# Minibinder design against a Pantoea cypripedii type III secretion protein

The target is a type III secretion protein from Pantoea cypripedii.

Target sequence: MSPNLFHKLGELNRRRKLQCLAKLDEMQRTIARLDARIADNEQARKQALLSIKQAMLHLTLLQSVGTQEVYDVRLLEAAMRRNILQLETEAEQYQKDKIRHESEAQDLRKIARYFGVKEEKMVRAGARSQKDTCQH

Starting binder sequence: SASSRLLMFFIKVAIPMLKNPAFNSKDLAEALLKIAKRREKKEEEDPGSESEEAKELREEALEAAEEALAKA

Here is the predicted structure of the unmutated complex.
């Protein structure tokens, strides 16, 4: 088998490896975006809970039964707490998506390794073939 | 009154929550819209019943709630 064929096969495997590494890089960028969304979600949830807690400390001091303002405060509090629960659900979904992308990234690393080994084998075979040709 | 100040505090917290794209805020926008419209009607029936600060907050809340609902 000619040295030129081994070089071409080595280049093919190198290109396949690089294609996998490019996909891996995009997957890692997606994971980073999901991490940022999880962090923003946690900060928003913590800020909302702190605000509600501070306001609720004052509500126990206001034993005004039946005022429209107290009813409206309870309405807003309930809506805020439902929104906080929705943020928890969204964070759970982001975590599931992250785990899926991490699994795909692992698979891509294995495939890139495989093409890297094949590339190395073609380089070695090409070097042996070149040496044999020159001896003659 | 203390009840009115507490309500204004919750409205002040609700507005930036509605503007934050990390929140899905349909329920909050509907609640705030209901409250803002009720207070607007009460001011029409009894002019001068709201302070200028309360009127400005109500108008800001109404705008934020309507914008949030339009995105839903």
């Amino acid at each position: 088998m000619s040295p030129n064929l081994f070089h071409k096969l080595g280049e093919l495997n190198r290109r396949r490896k690089l294609q996998c590494l490019a996909k891996l890089d995009e997957m890692q960028r997606t994971i980073a975006r999901l991490d940022a969304r999880i962090a923003d979600n946690e900060q928003a949830r913590k800020q909302a809970l702190l605000s509600i807690k501070q306001a609720m400390l004052h509500l126990t001091l206001l034993q005004s039964v039946g005022t429209q303002e107290v009813y409206d405060v309870r309405l807003l509090e309930a809506a805020m707490r439902r929104n906080i629960l929705q943020l928890e659900t969204e964070a759970e979904q982001y975590q599931k998506d992250k785990i899926r992308h991490e699994s795909e990234a692992q698979d891509l690393r294995k495939i890139a390794r495989y093409f890297g080994v094949k590339e190395e084998k073609m380089v070695r075979a090409g070097a042996r073939s070149q040496k044999d040709t020159c001896q003659h | 009154s203390a009840s009115s100040r507490l309500l204004m505090f919750f409205i002040k917290v609700a507005i930036p929550m509605l503007k934050n794209p990390a929140f899905n805020s349909k329920d909050l926008a509907e609640a705030l819209l209901k409250i803002a419209k009720r207070r607007e009607k009460k001011e029409e029936e009894d002019p001068g019943s709201e302070s200028e600060e309360a009127k400005e907050l109500r108008e800001e809340a109404l705008e934020a709630a309507e914008e949030a609902l339009a995105k839903a």

Every structure and binding outcome described here is a computational prediction, and none is a measurement.

## Binder helix 2 and the start of helix 1

The binder substitution D27E is predicted to be harmless, with no real gain over the starting design. D27, in helix 2, forms a salt bridge with target R82. Glutamate keeps that bridge and also reaches target A79, so either acid appears to serve. The starting sequence remains the working design.

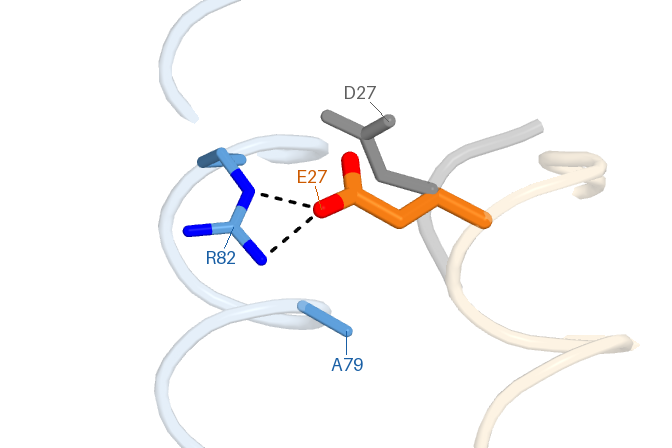
D27E near target A79 and R82, with the old side chain in gray, the new one in orange and target residues in blue. These views use one predicted model apiece and draw its polar contacts as dashes; the text goes by what most predictions agree on, which may be fewer bonds.

Together, L28Y and R38E are predicted to impair binding severely. In the working design, L28 rests against target A79 and M80, while R38 touches target Q68 and pairs with D72. The variant cannot be placed reliably on the target, so its contacts are unknown. Crowding by tyrosine and repulsion between glutamate and D72 are both plausible causes, and neither change is kept.

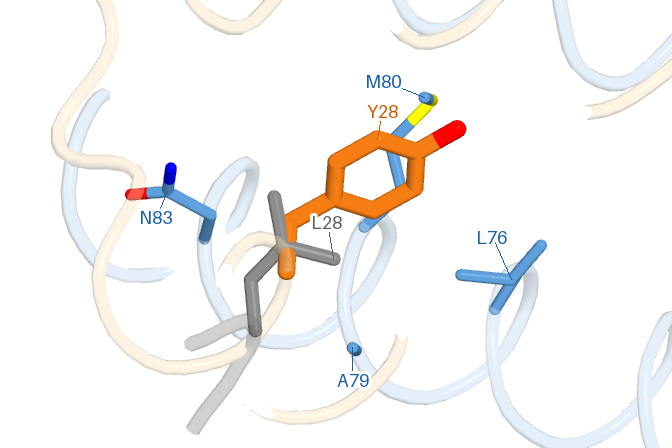
L28Y with target L76, A79, M80 and N83.

R38Y on its own underperforms in silico. Tyrosine still lies against target Q68 but has no positive charge to offer D72. The lost salt bridge is the likely cost, and the binder keeps R38.

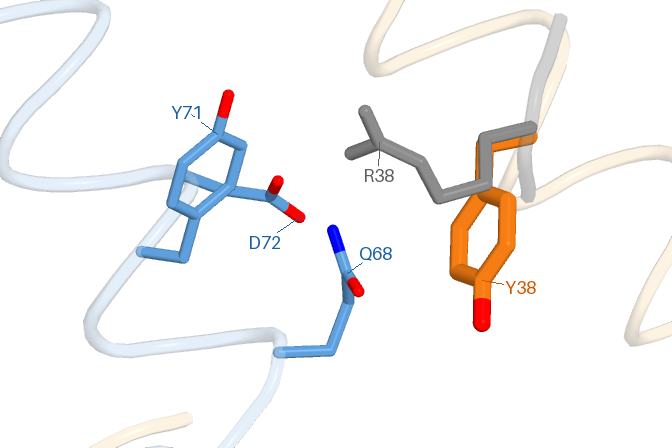
R38Y beside target Q68, Y71 and D72.

A variant with S3A and P16K, both in helix 1, is predicted to bind better. Position 3 touches target E69 before and after, and position 16 has no consistent target contact, so the contacts do not explain the gain. Alanine and lysine generally suit a helix better than serine and proline, which may steady helix 1. Both substitutions enter the working design, with their separate effects unknown.

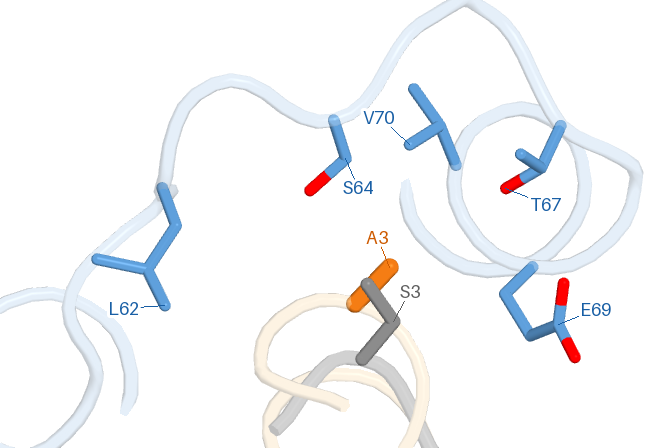
S3A near target L62, E69 and V70.

L32V leaves predicted binding about where it was. In helix 2, leucine makes a hydrophobic contact with target L76, which the shorter valine only grazes. A looser fit seems tolerable here, but brings no advantage, so L32 stays.

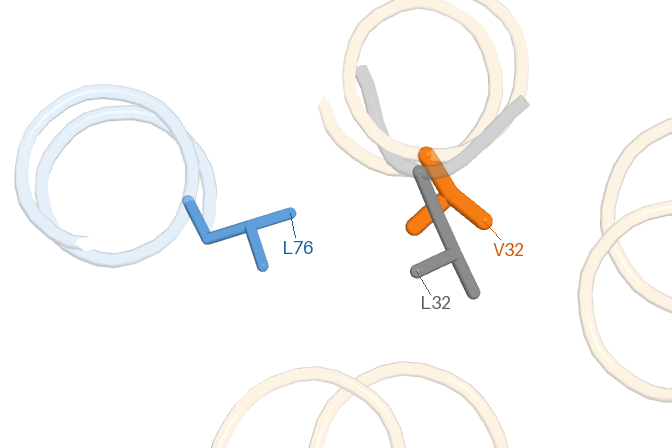
L32V opposite target L76.

Combining A3L, F10Y and L32E is predicted to be harmful. L3 adds target L62 and V70 to the existing E69 contact. In helix 1, F10 sits among target A55, M56, V73, L76, E77 and M80, and tyrosine keeps all but M56. E32 hardly reaches target L76, and binder L28 loses target M80. A hydroxyl and a charge may both be costly on this largely hydrophobic surface, but no single substitution can be blamed. The variant is set aside.

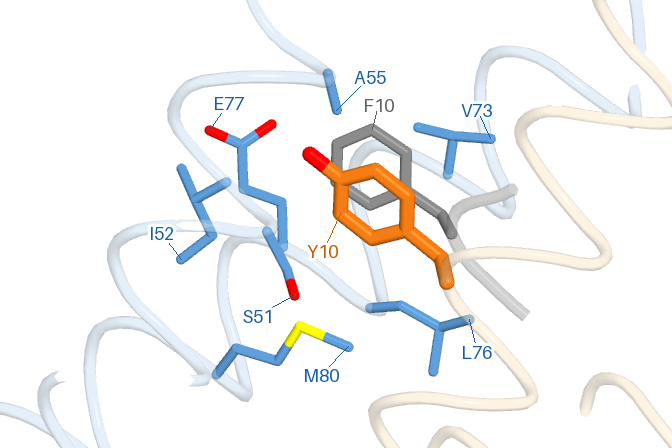
F10Y among target I52, A55, V73, L76, E77 and M80.

## Binder helix 1 and the adjoining loop

With L7A, F9L and A22F, the design performs much as before in silico. Shortening L7 gives up target D72 and V73 while keeping E69, and binder R39 picks up a salt bridge with D72. L9 retains target A55 and adds H58. In the loop, F22 settles against target D40, which alanine only brushed. Gains and losses may cancel, and the working design is unchanged.

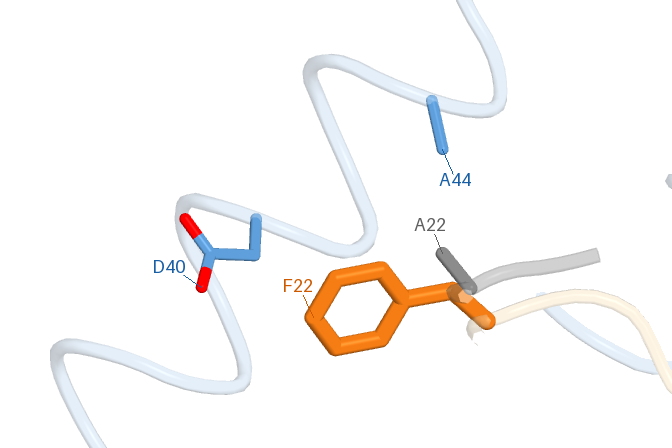
A22F beside target D40 and A44.

The helix 1 pair A14R and M17V is predicted to bind far worse. A14 makes only faint contact with target L76 and M80, whereas arginine presses against both and hydrogen-bonds to target S51. V17 keeps target M80 but loses the A48 contact that methionine made. Binder F10 also loses target L76, E77 and M80, suggesting a disturbed hydrophobic center. Neither substitution is retained.

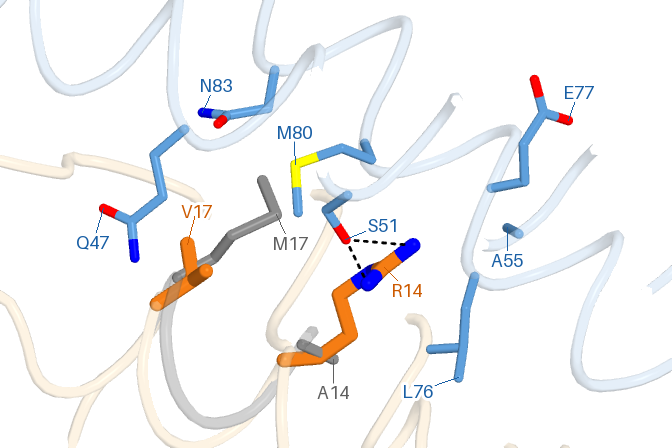
A14R and M17V with target Q47, S51, L76 and M80.

R5K with F10L is predicted to be harmless, though no better. Neither residue at position 5 engages the target consistently. L10 holds target A55, V73 and M80 but gives up M56, L76 and E77. An aromatic ring therefore seems dispensable at position 10, although the working design keeps R5 and F10.

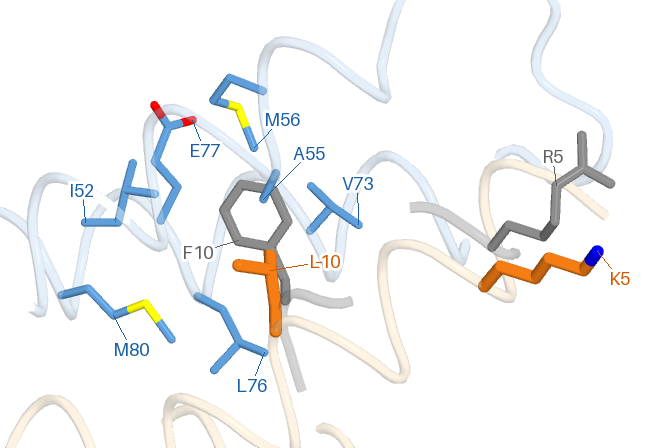
F10L and R5K, shown with target A55, M56, V73, L76 and M80.

Introducing S4K and R5T at the start of helix 1 has little predicted effect. K4 lies against target E69, which serine scarcely reached, but forms no salt bridge with it. T5, like arginine, has no lasting target contact. These positions look peripheral, and the pair is not adopted.

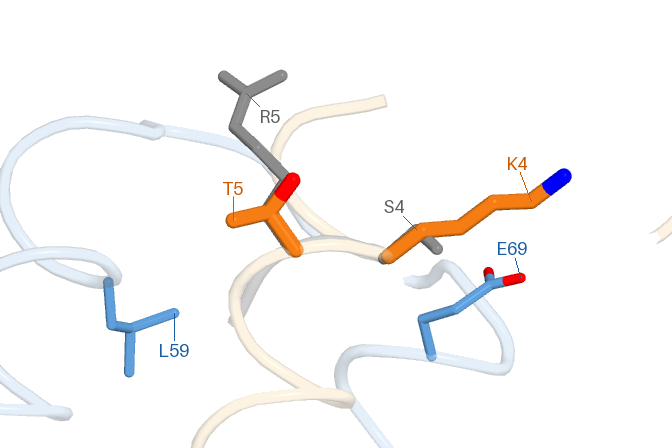
S4K and R5T near target L59 and E69.

L6I is neutral in silico. Leucine at this helix 1 position contacts target L59 and V73, and isoleucine adds H58 and L62. The wider coverage yields no predicted benefit, so L6 remains.

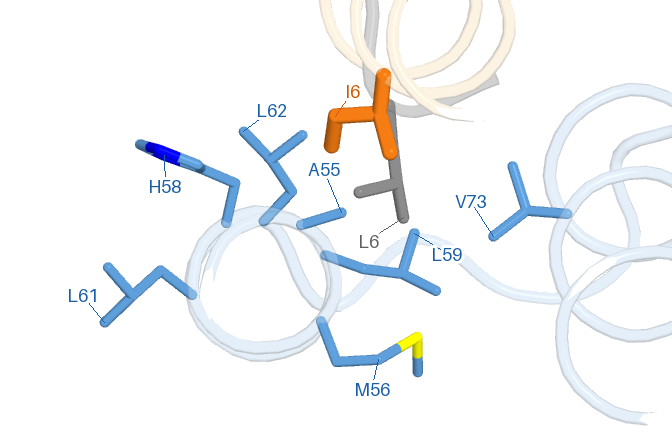
L6I among target H58, L59, L62 and V73.

L6W likewise makes no clear difference to predicted binding and is not carried forward. Tryptophan keeps target L59 and V73 and extends to M56 and L62. The site appears to accept hydrophobic side chains of quite different sizes without rewarding bulk.

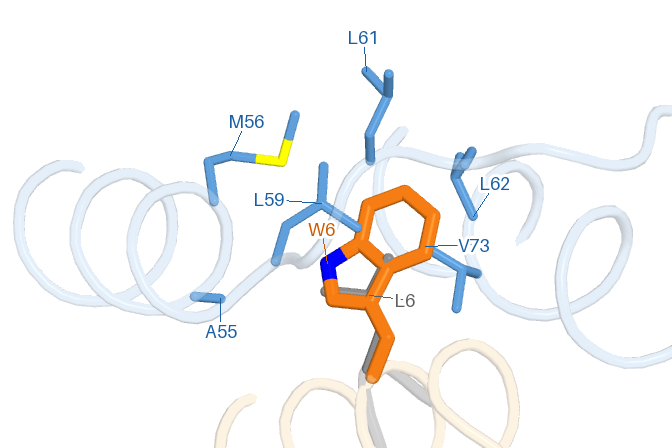
L6W among target M56, L59, L62 and V73.

## The surface around target S51 and M80

A14R alone is predicted to impair binding. Arginine again hydrogen-bonds to target S51 and leans on L76 and M80, while binder F10 loses target E77 and M80 and binder V13 loses target S51. The long, charged side chain probably displaces its neighbors, costing more than the hydrogen bond returns. The drop is smaller than with M17V present, which suggests that valine added to the earlier penalty. A14 stays.

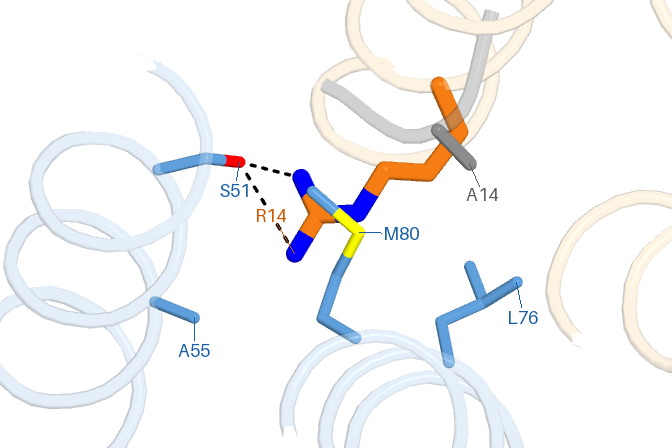
A14R with target S51, A55, L76 and M80.

The variant carrying V13L, I35K and R39K underperforms the working design in silico. L13 touches target S51 and M80, as valine does. In helix 2, K35 gains a salt bridge with target D72 but loses isoleucine's contacts with L75 and L76, and K39 drops arginine's faint contact with target E69. Binder A31 and L32 also lose target L75 and L76, respectively. Weaker hydrophobic packing along helix 2 is a plausible cause, though the substitutions are not separated. None is kept.

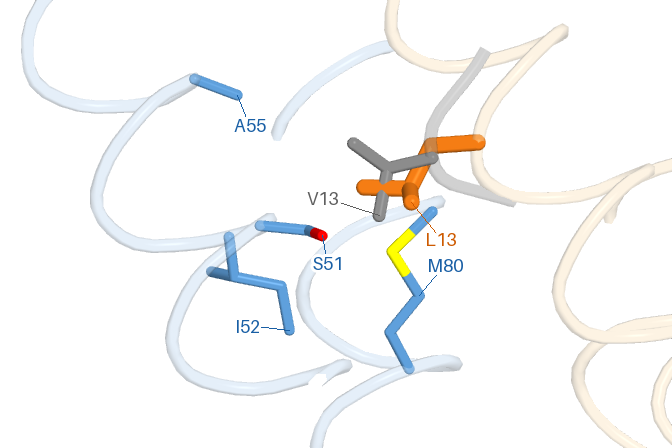
V13L facing target S51, I52, A55 and M80.

V13I is predicted to improve binding. Isoleucine meets the same target residues as valine, S51 and M80, and binder L6 regains a contact with target A55. The extra carbon may fill the space more snugly while preserving valine's branching near the backbone. I13 joins the working design.

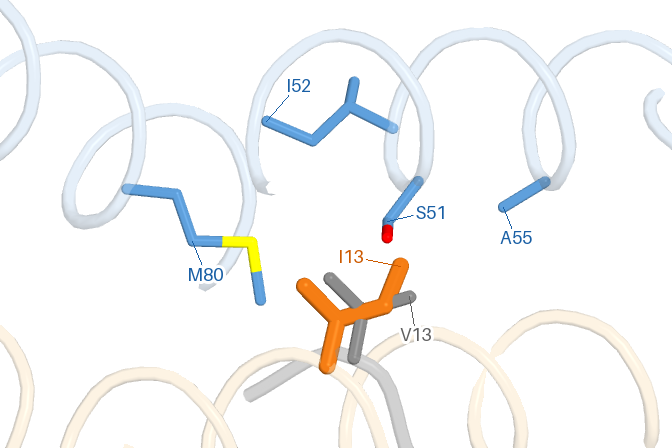
V13I facing target S51, I52, A55 and M80.

Pairing M17H with R38S is predicted to be harmful. M17 spans target A48, M80 and N83, whereas histidine keeps only A48 and picks up Q47. S38 loses both target Q68 and the D72 salt bridge, and a new bridge from binder R39 to target E69 apparently does not compensate. Either substitution could contribute, and both are left out.

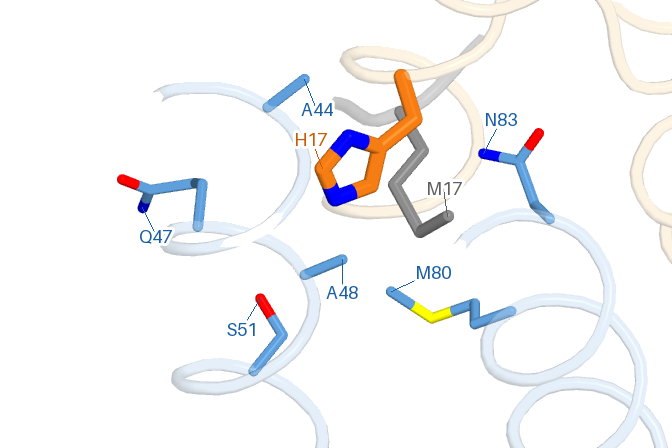
M17H near target Q47, A48, M80 and N83.

## The target-facing side of helix 1 and the loop

Taken alone, L7A is predicted to be harmless. Alanine keeps target E69 and gives up D72 and V73, while binder R39 again pairs with target D72. That bridge may offset the lost packing, or L7 may simply contribute little. With no gain predicted, leucine stays.

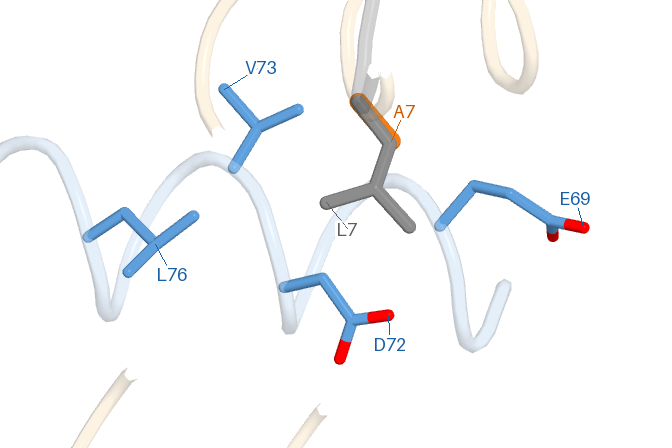
L7A beside target E69, D72, V73 and L76.

F9M, F10M and A22L together outperform the working design in silico. M9 keeps phenylalanine's contact with target H58 and adds A55. M10 gives up target A55 but retains M56, V73, L76, E77 and M80. In the loop, L22 rests on target D40, replacing alanine's glancing contacts with A44, L87 and E90. Binder L6 also gains target H58, and binder I13 gains target I52. Flexible methionines may let helix 1 seat more closely, though the credit cannot be divided. All three substitutions are adopted.

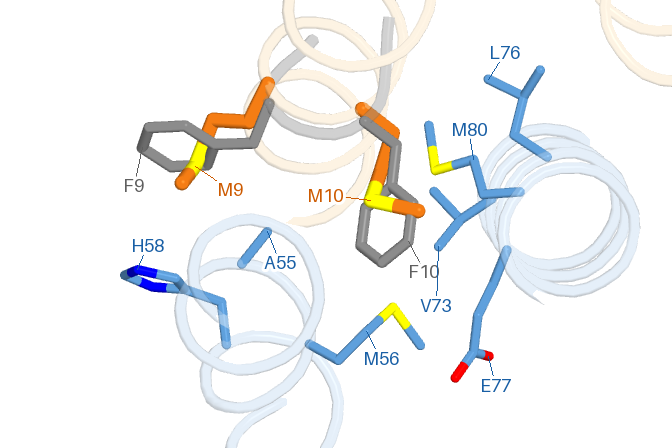
F10M and F9M with target A55, M56, H58, V73, L76, E77 and M80.

## The resulting design and the target's preferences

The best design carries S3A, F9M, F10M, V13I, P16K and A22L. It is predicted to bind far better than the starting design, and its interface is modelled with confidence.

Final binder sequence: SAASRLLMMMIKIAIKMLKNPLFNSKDLAEALLKIAKRREKKEEEDPGSESEEAKELREEALEAAEEALAKA

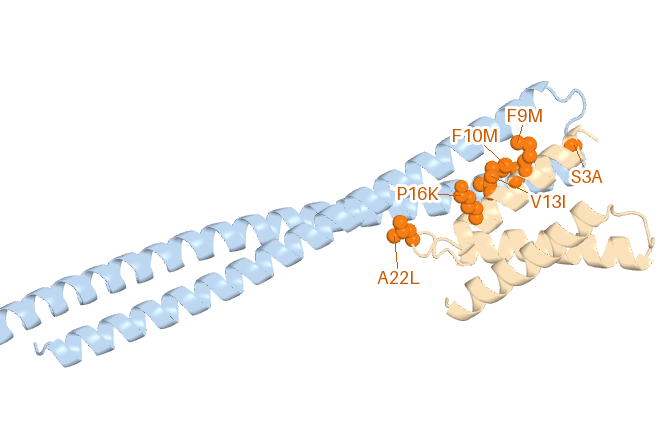
The whole final complex, with the target in pale blue, the binder in pale orange and side chains that differ from the start as orange spheres.

The predictions favor a hydrophobic binder face centered on target V73, L76 and M80 and extending to A48, I52, A55 and L59. Helix 1 supplies it through positions 6, 10, 13 and 17. Position 6 accepts leucine, isoleucine or tryptophan, position 10 needs no aromatic ring, and position 13 prefers isoleucine to valine. Methionine is the best-supported choice at 17, and position 14 does better with alanine than arginine. The methionines at 9 and 10, L22, A3 and K16 are supported only in the combinations that introduced them, while positions 4, 5 and 7 appear permissive.

In the loop, binder F23 covers target A44, A48, I84 and L87, though no variant tests its importance. In helix 2, binder L28, A31, L32 and I35 form a nonpolar strip over target L75, L76, A79 and M80. Flanking it, the models favor arginine at 38 for target D72 and accept either acid at 27 for target R82.

The predictions argue against removing the positive charge at 38 or crowding position 14. Less directly, they also caution against shorter or polar residues at 17 and charges at 32 or 35. An added hydrogen bond or salt bridge is not predicted to pay off when it comes at the expense of the hydrophobic packing.